Fitting a nanobody to a BrnT family toxin

Covering a protein surface that mixes oily and charged side chains poses a chemical problem: excluding water rewards nonpolar contact but can leave polar groups without partners. The target here, a BrnT family toxin from Pseudomonadota, offers such a surface across helices, strands and loops. All structures and effects on binding below come from computation, not experiment.

Target sequence: MDYIKKKEFEWDEDKNSKCKKLRGFQFKDITNAFLDPHRCITPDTRHDYGEERFELLAKHDEILFVVIYTFREEAIRIISARKANEREKKRYKNHAHYG

Starting nanobody: QVQLVESGGGLVQAGGSLRLSCAASGFIDRFATFHWYRQAPGKEREWVAAIQYGGGNTHYADSVKGRFTISRDNAKNTVYLQMNSLKPEDTAVYYCNVNLLREIAGDHSYWGQGTQVTVSA

Structure prediction before any mutation:
């Protein structure tokens, strides 16, 4: 019996392609941000999405990212990702210092 | 509630090896991440390695890459740090930490009490 390799992460490929074109990275390139011990997570309540969504503020390779995500049964679904702005960098530094 | 207990520390000569264990009690979901930190006397706590519990993705500090390996045994709720080619500068108290990625409102980070590693010249 062949092992079925479980996906840790999933995403909409159209959104991933737009992120690559507009921002210069793919979602697969920043999944290690979820391993950042100093990450900040807050609920994303901007809309009624019909599911709970979350904002991850976390580093990958010393670059700070903002990642919108949700949980699926066996995977984390990445909804969007971008580099953090200066206000978000300050929030991350303050959290890591106290947190 | 999660409790972590580290073990496997000790005295070893430079060039030697040790394996640290971090046994977790309580429920650990697949999205949790485990981390090893270390703190030498008079120095700030330093991040060492991380593993995603369900998927096994790993990440290492540059100072330990190629020498240390983090791994897990989900059946035992245990995370390991295999430390090879040890140097005197690896001397520290080593701490295990878990982050519960799904836990937003309550406590989402738990620490062990640490285990001493001493590497003699």
């Amino acid at each position: 019996m062949d092992y079925i390799k479980k996906k840790e992460f999933e995403w909409d490929e159209d959104k991933n392609s737009k992120c690559k074109k507009l921002r210069g990275f793919q979602f697969k390139d920043i999944t290690n941000a979820f391993l950042d011990p100093h990450r900040c997570i807050t609920p994303d309540t901007r809309h009624d999405y019909g599911e709970e969504r979350f904002e991850l503020l976390a580093k990958h390779d010393e670059i700070l990212f903002v990642v919108i995500y949700t949980f699926r049964e066996e995977a984390i679904r990445i909804i969007s990702a971008r580099k953090a702005n200066e206000r978000e960098k300050k929030r991350y530094k303050n959290h890591a210092h106290y947190g | 509630q999660v409790q972590l207990v580290e073990s496997g520390g000790g005295l070893v000569q430079a060039g030697g090896s040790l394996r640290l264990s971090c046994a977790a009690s309580g429920f650990i979901d697949r999205f949790a991440t485990f981390h090893w930190y270390r703190q030498a006397p008079g120095k700030e706590r330093e991040w060492v390695a991380a593993i995603q519990y369900g998927g096994g993705n790993t990440h290492y500090a540059d100072s330990v890459k190629g020498r240390f390996t983090i791994s897990r045994d989900n059946a035992k709720n245990t995370v390991y740090l295999q430390m090879n080619s040890l140097k005197p500068e690896d001397t520290a108290v080593y701490y295990c930490n878990v982050n519960l990625l799904r836990e937003i409102a309550g406590d989402h980070s738990y620490w062990g009490q640490g285990t001493q590693v001493t590497v003699s010249a």

Residues are numbered sequentially along each chain, not by an antibody scheme. Every change is in the binder, and each candidate is made from and compared with the template, the best design so far.

Problem. The first candidate has isoleucine in place of Phe31, phenylalanine in place of Thr58 and tyrosine in place of Leu100. In CDR1, Phe31 packs against target Phe71, Glu74, Ala75 and Ile76. Thr58 in CDR2 grazes target Leu35, and Leu100 in CDR3 grazes target Arg39. Is predicted binding stronger or weaker?

Solution. Much weaker. No reliable pose emerges, so contacts cannot explain the result, and no single change can be blamed. The template stays.

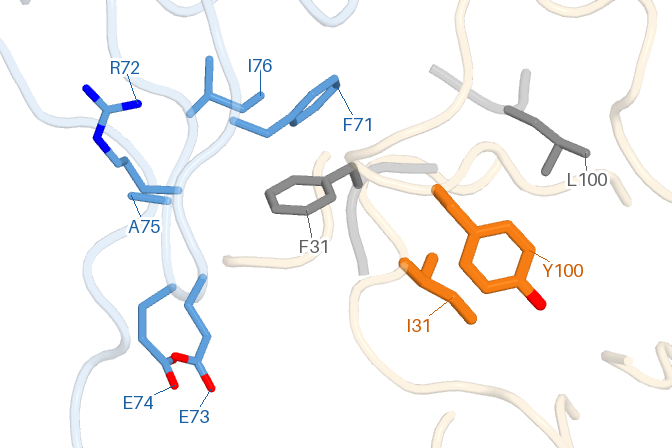
Isoleucine for Phe31 and tyrosine for Leu100, with target Phe71 through Ile76; old side chains are gray, new ones orange and target residues blue. Each close-up shows one of several predicted models, with close polar atoms joined by dashes; only those that persist from model to model count as bonds in the text.

Problem. In CDR1, His35 rests against target Leu35 and Pro37. Assess whether tyrosine in its place damages predicted binding.

Solution. It doesn't; predicted binding improves, and this becomes the template. Tyrosine keeps the Pro37 contact, while binder Thr33 trades packing on target Leu35 for a hydrogen bond to target Arg39. The larger ring may seat this region better.

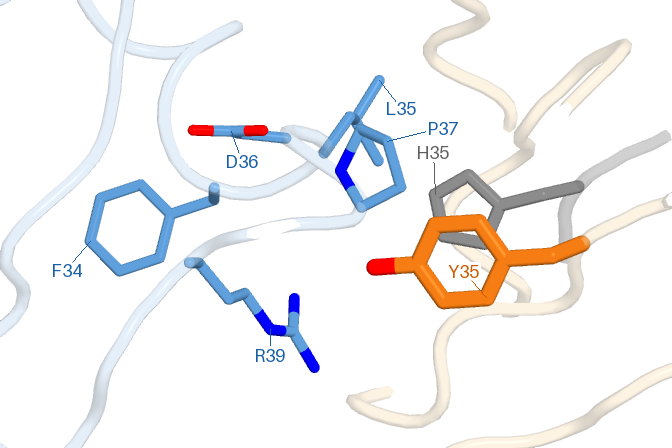
Tyrosine for His35, with target Leu35, Asp36, Pro37 and Arg39.

Problem. Asn57 in CDR2 only brushes target Phe9, Asn32 and Leu35. True or false: with leucine in its place, the binder is predicted to bind less tightly.

Solution. False; it is predicted to bind more tightly, and the change is kept. Leucine packs against target Thr31, Asn32 and Leu35, probably covering this helical patch better than a polar amide can.

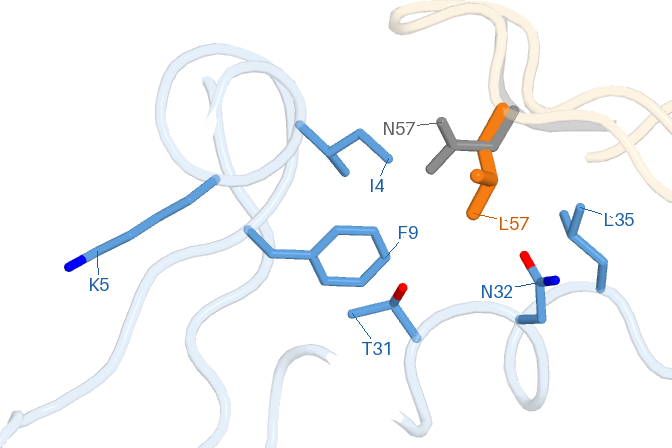
Leucine for Asn57, with target Phe9, Thr31, Asn32 and Leu35.

Problem. Asn99 in CDR3 now makes only slight contact with target Arg39. Does aspartate in its place give tighter computed binding?

Solution. Yes, and it joins the template. Aspartate forms a salt bridge with Arg39. Since its shape is close to asparagine's, the added charge is the likely cause.

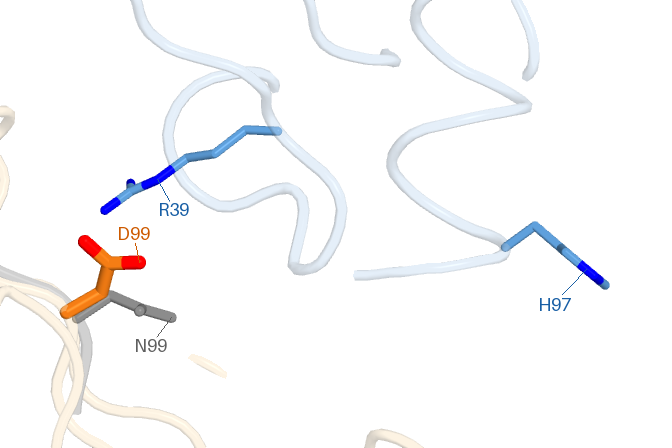
Aspartate for Asn99, with target Arg39 and His97.

Problem. Glu103 in CDR3 has no lasting contact with the target. With arginine in its place, is predicted binding stronger or weaker?

Solution. Neither; it is about equal, so the template stays. Arginine finds no steady partner either, which may be why reversing the charge matters so little here.

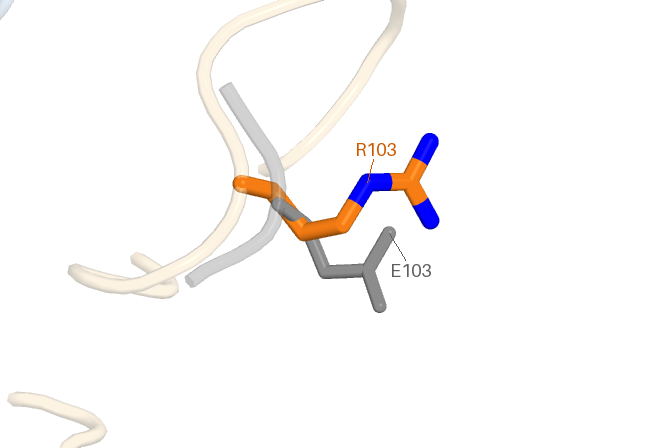
Arginine for Glu103, with no target residue near enough to draw.

Problem. Arg102 in CDR3 lies against target Phe71. Assess whether tyrosine in its place harms modelled binding.

Solution. It does, and the change is dropped. Tyrosine still touches Phe71, but binder Tyr35 loses a hydrogen bond that the template makes to the backbone of target Asp36. A rigid ring may fit less easily than arginine's flexible chain.

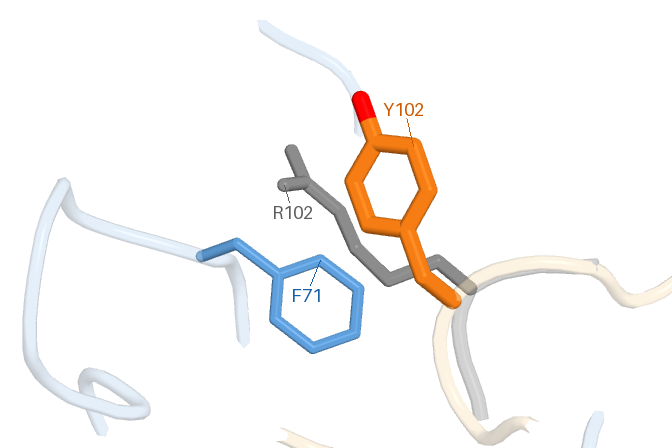
Tyrosine for Arg102, with target Phe71.

Problem. Gly55 in CDR2 sits at the edge of contact with target Glu8. True or false: leucine in its place weakens predicted binding.

Solution. True, by a wide margin, so glycine stays. Leucine packs against Glu8, but added contact need not help. It may screen the carboxylate from water or strain a turn that suits glycine.

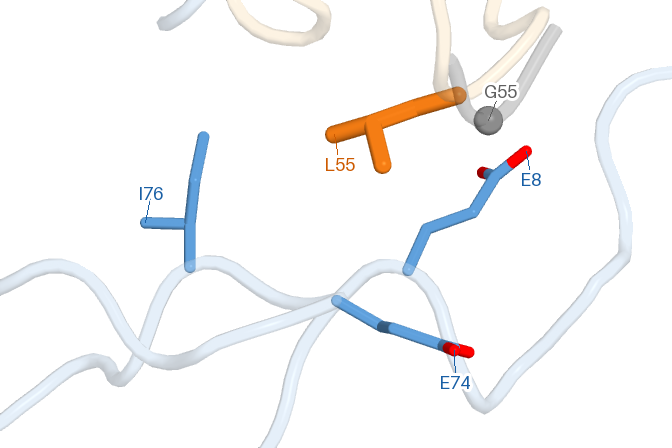
Leucine for Gly55, with target Glu8, Glu74 and Ile76.

Problem. The next candidate has glutamine in place of the same Gly55, beside target Glu8. Is it predicted to bind more tightly than the template?

Solution. No; predicted binding is far weaker, and glycine again stays. Glutamine also presses on Glu8, and binder Tyr35 loses its bond to target Asp36. Polar and nonpolar replacements both fare badly, which suggests that space or backbone freedom is the issue.

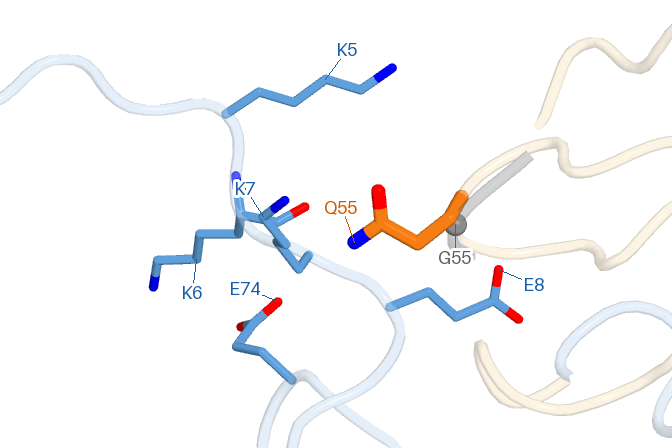
Glutamine for Gly55, with target Lys6, Glu8 and Glu74.

Problem. Asp99 forms a salt bridge with target Arg39. Does leucine in its place make computed binding stronger or weaker?

Solution. Weaker, so aspartate remains. Leucine touches Arg39 but cannot pair with its charge, and the hydrogen bonds from binder Thr33 and Tyr35 disappear. Like the asparagine comparison, this points to the value of an acid here.

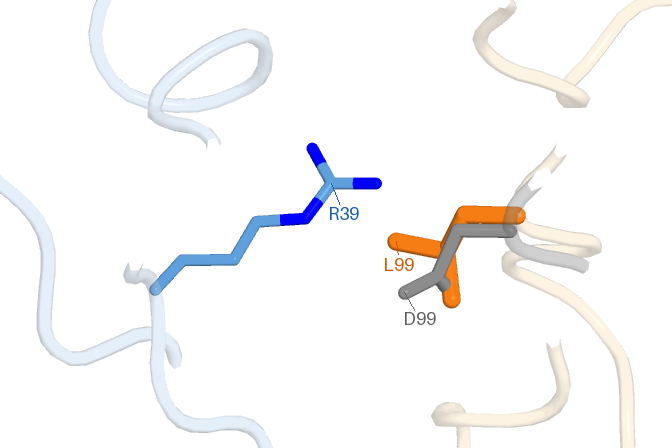
Leucine for Asp99, with target Arg39.

Problem. This candidate has isoleucine in place of Phe31, serine in place of Gln52 and arginine in place of Glu103. Phe31 lies against target Phe71, Glu74, Ala75 and Ile76; Gln52, in CDR2, touches target Glu8; Glu103 has no steady partner. Assess whether the combination damages predicted binding.

Solution. It doesn't; predicted binding improves, and all three changes enter the template. Ile31 keeps phenylalanine's partners. Ser52 hydrogen-bonds to Glu8, as does the backbone of binder Gly54, and binder Arg30 gains a salt bridge with target Glu74. Although close to the like charge of target Arg39, Arg103 packs on target Ile41, Pro43 and Phe54, largely displacing binder Ile104.

Arg103 alone made little difference and Ile31 appeared in a much poorer candidate, so context seems to matter, and no single change earns the credit.

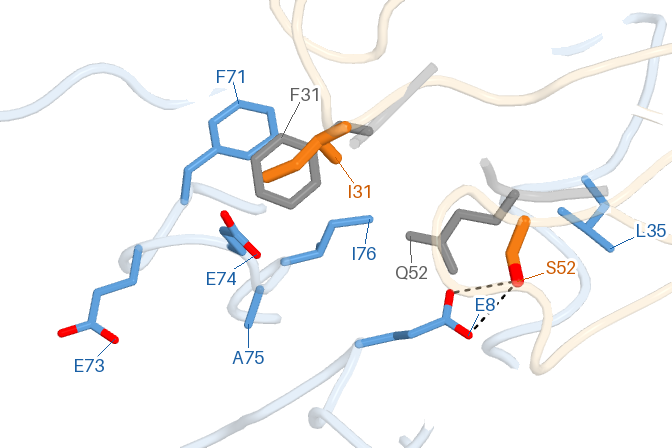
Isoleucine for Phe31 and serine for Gln52, with target Glu8, Phe71, Glu74 and Ile76.

Problem. Binder Tyr35 now packs on target Leu35 and Pro37 and hydrogen-bonds to the backbone of Leu35 and Asp36. True or false: arginine in its place loosens predicted binding.

Solution. True, and greatly, so tyrosine stays. Arginine keeps the backbone bonds and the Pro37 contact but brings positive charge near target Arg39. Repulsion plausibly explains why binder Thr33, Asp99 and Leu101 each lose an interaction with that residue.

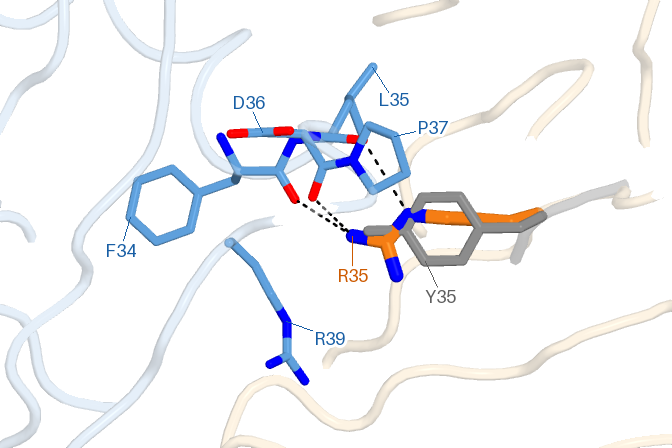
Arginine for Tyr35, with target Leu35, Asp36, Pro37 and Arg39.

Problem. In the current template, Arg102 lies against target Glu52, Phe54 and Phe71 and forms a salt bridge with Glu52. Does serine in its place tighten modelled binding?

Solution. No; modelled binding is far weaker, and the change is discarded. Only the Phe71 contact survives, presumably because serine lacks both reach and charge.

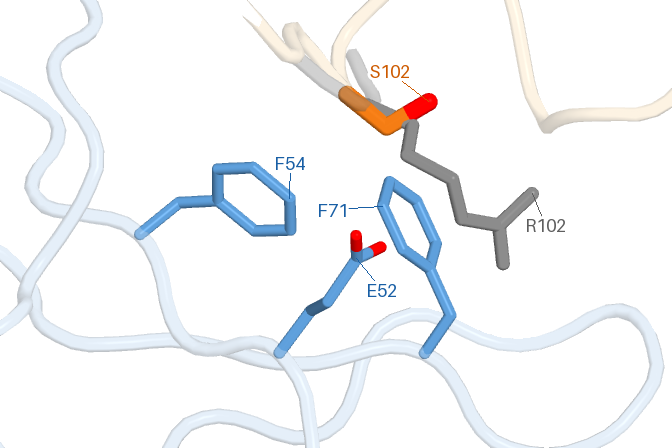
Serine for Arg102, with target Glu52, Phe54 and Phe71.

Problem. Now consider leucine in place of Arg102, the partner of target Glu52, Phe54 and Phe71. Is predicted binding stronger or weaker?

Solution. Far weaker, so arginine remains. Leucine touches target Ile41 instead, the salt bridge is gone, and binder Ile31 loses contact with target Glu74 and Ile76. Taken with tyrosine and serine, this suggests the position needs length, flexibility and positive charge.

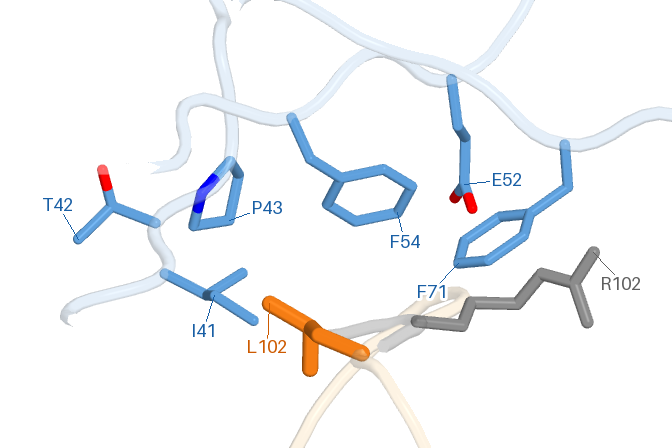
Leucine for Arg102, with target Ile41, Glu52, Phe54 and Phe71.

Problem. Leu57 nestles against target Phe9, Thr31, Asn32 and Leu35. Assess whether lysine in its place hurts computed binding.

Solution. It does, severely, and leucine stays. Lysine hydrogen-bonds to Thr31 and still touches Phe9 and Leu35, but loses Asn32, and binder Arg30 loses its salt bridge. As the asparagine comparison suggested, this patch seems to prefer nonpolar cover.

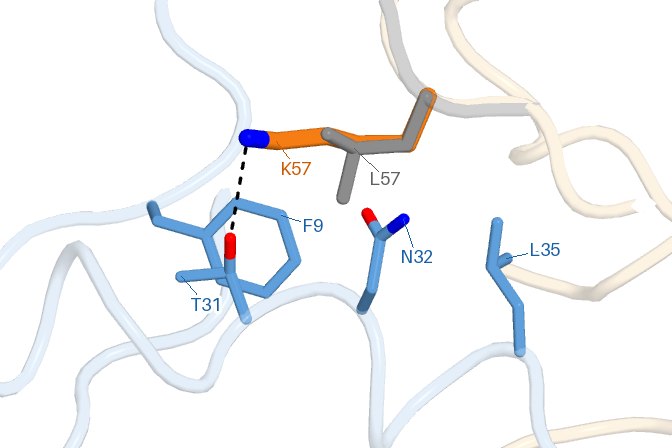
Lysine for Leu57, with target Phe9, Thr31, Asn32 and Leu35.

Problem. Arg103 covers target Ile41, Pro43 and Phe54, near target Arg39. True or false: lysine in its place gives looser predicted binding.

Solution. True, so arginine is retained. Lysine makes no steady contact, and binder Ile104 takes over the patch. Both side chains are positive, so arginine's broad, flat end probably supplies the advantage in this template.

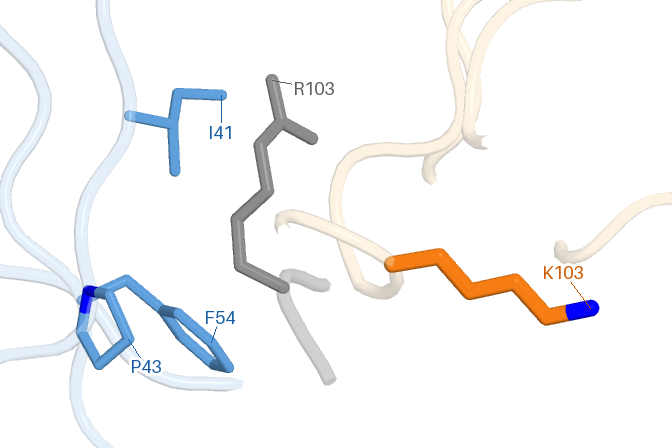
Lysine for Arg103, with target Ile41, Pro43 and Phe54.

Problem. Ile104 in CDR3 now just skims target Glu52. Does leucine in its place give tighter predicted binding?

Solution. No; predicted binding is weaker, and isoleucine stays. Leucine reaches target Pro43 and Phe54, but binder Thr33, Gly55 and Leu101 lose contacts with target Leu35, Glu8 and Tyr69, respectively. The local gain may pull the rest out of position.

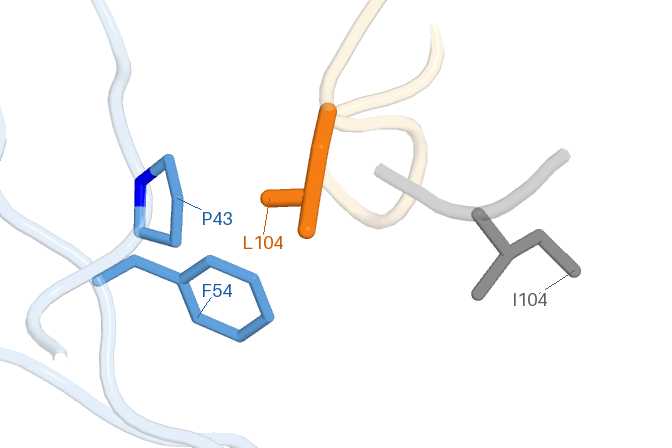
Leucine for Ile104, with target Pro43 and Phe54 and the old binder laid onto the new pose.

The best design overall is the candidate that added Ile31, Ser52 and Arg103 to the earlier Tyr35, Leu57 and Asp99. It is predicted to bind far better than the starting nanobody, with a confidently modelled interface.

Final sequence: QVQLVESGGGLVQAGGSLRLSCAASGFIDRIATFYWYRQAPGKEREWVAAISYGGGLTHYADSVKGRFTISRDNAKNTVYLQMNSLKPEDTAVYYCNVDLLRRIAGDHSYWGQGTQVTVSA

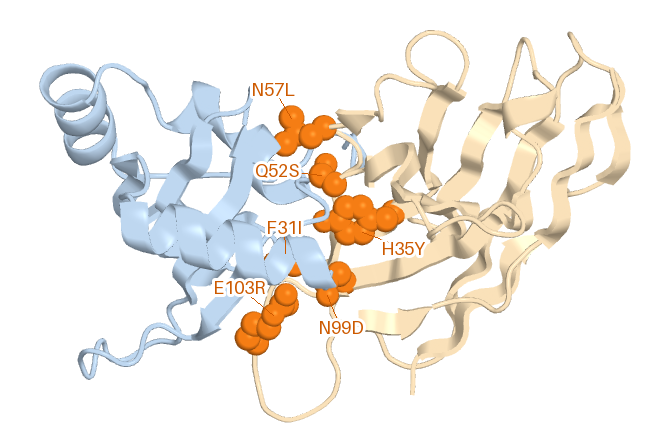
The whole final complex, with the target pale blue, the binder pale orange and side chains that differ from the start as orange spheres.

For this target, the predictions favor nonpolar cover from binder Ile31 and Leu101 around target Phe71 and Ile76, and from Leu57 beside target Phe9 and Leu35. They favor tyrosine at binder position 35, packing on target Pro37 and bonding to nearby backbone. The target's charges call for partners: binder Asp99 for Arg39, Arg102 for Glu52, Arg30 for Glu74, and Ser52 with the backbone of Gly54 to Gly56 for Glu8. Alongside Ile31 and Ser52, arginine at position 103 suits the target's Ile41, Pro43 and Phe54 patch.

The predictions disfavor bulk at binder position 55, positive charge at 35 or 57, and giving up the acid at 99 or the arginine at 102. Even conservative swaps, lysine at 103 or leucine at 104, are expected to weaken binding.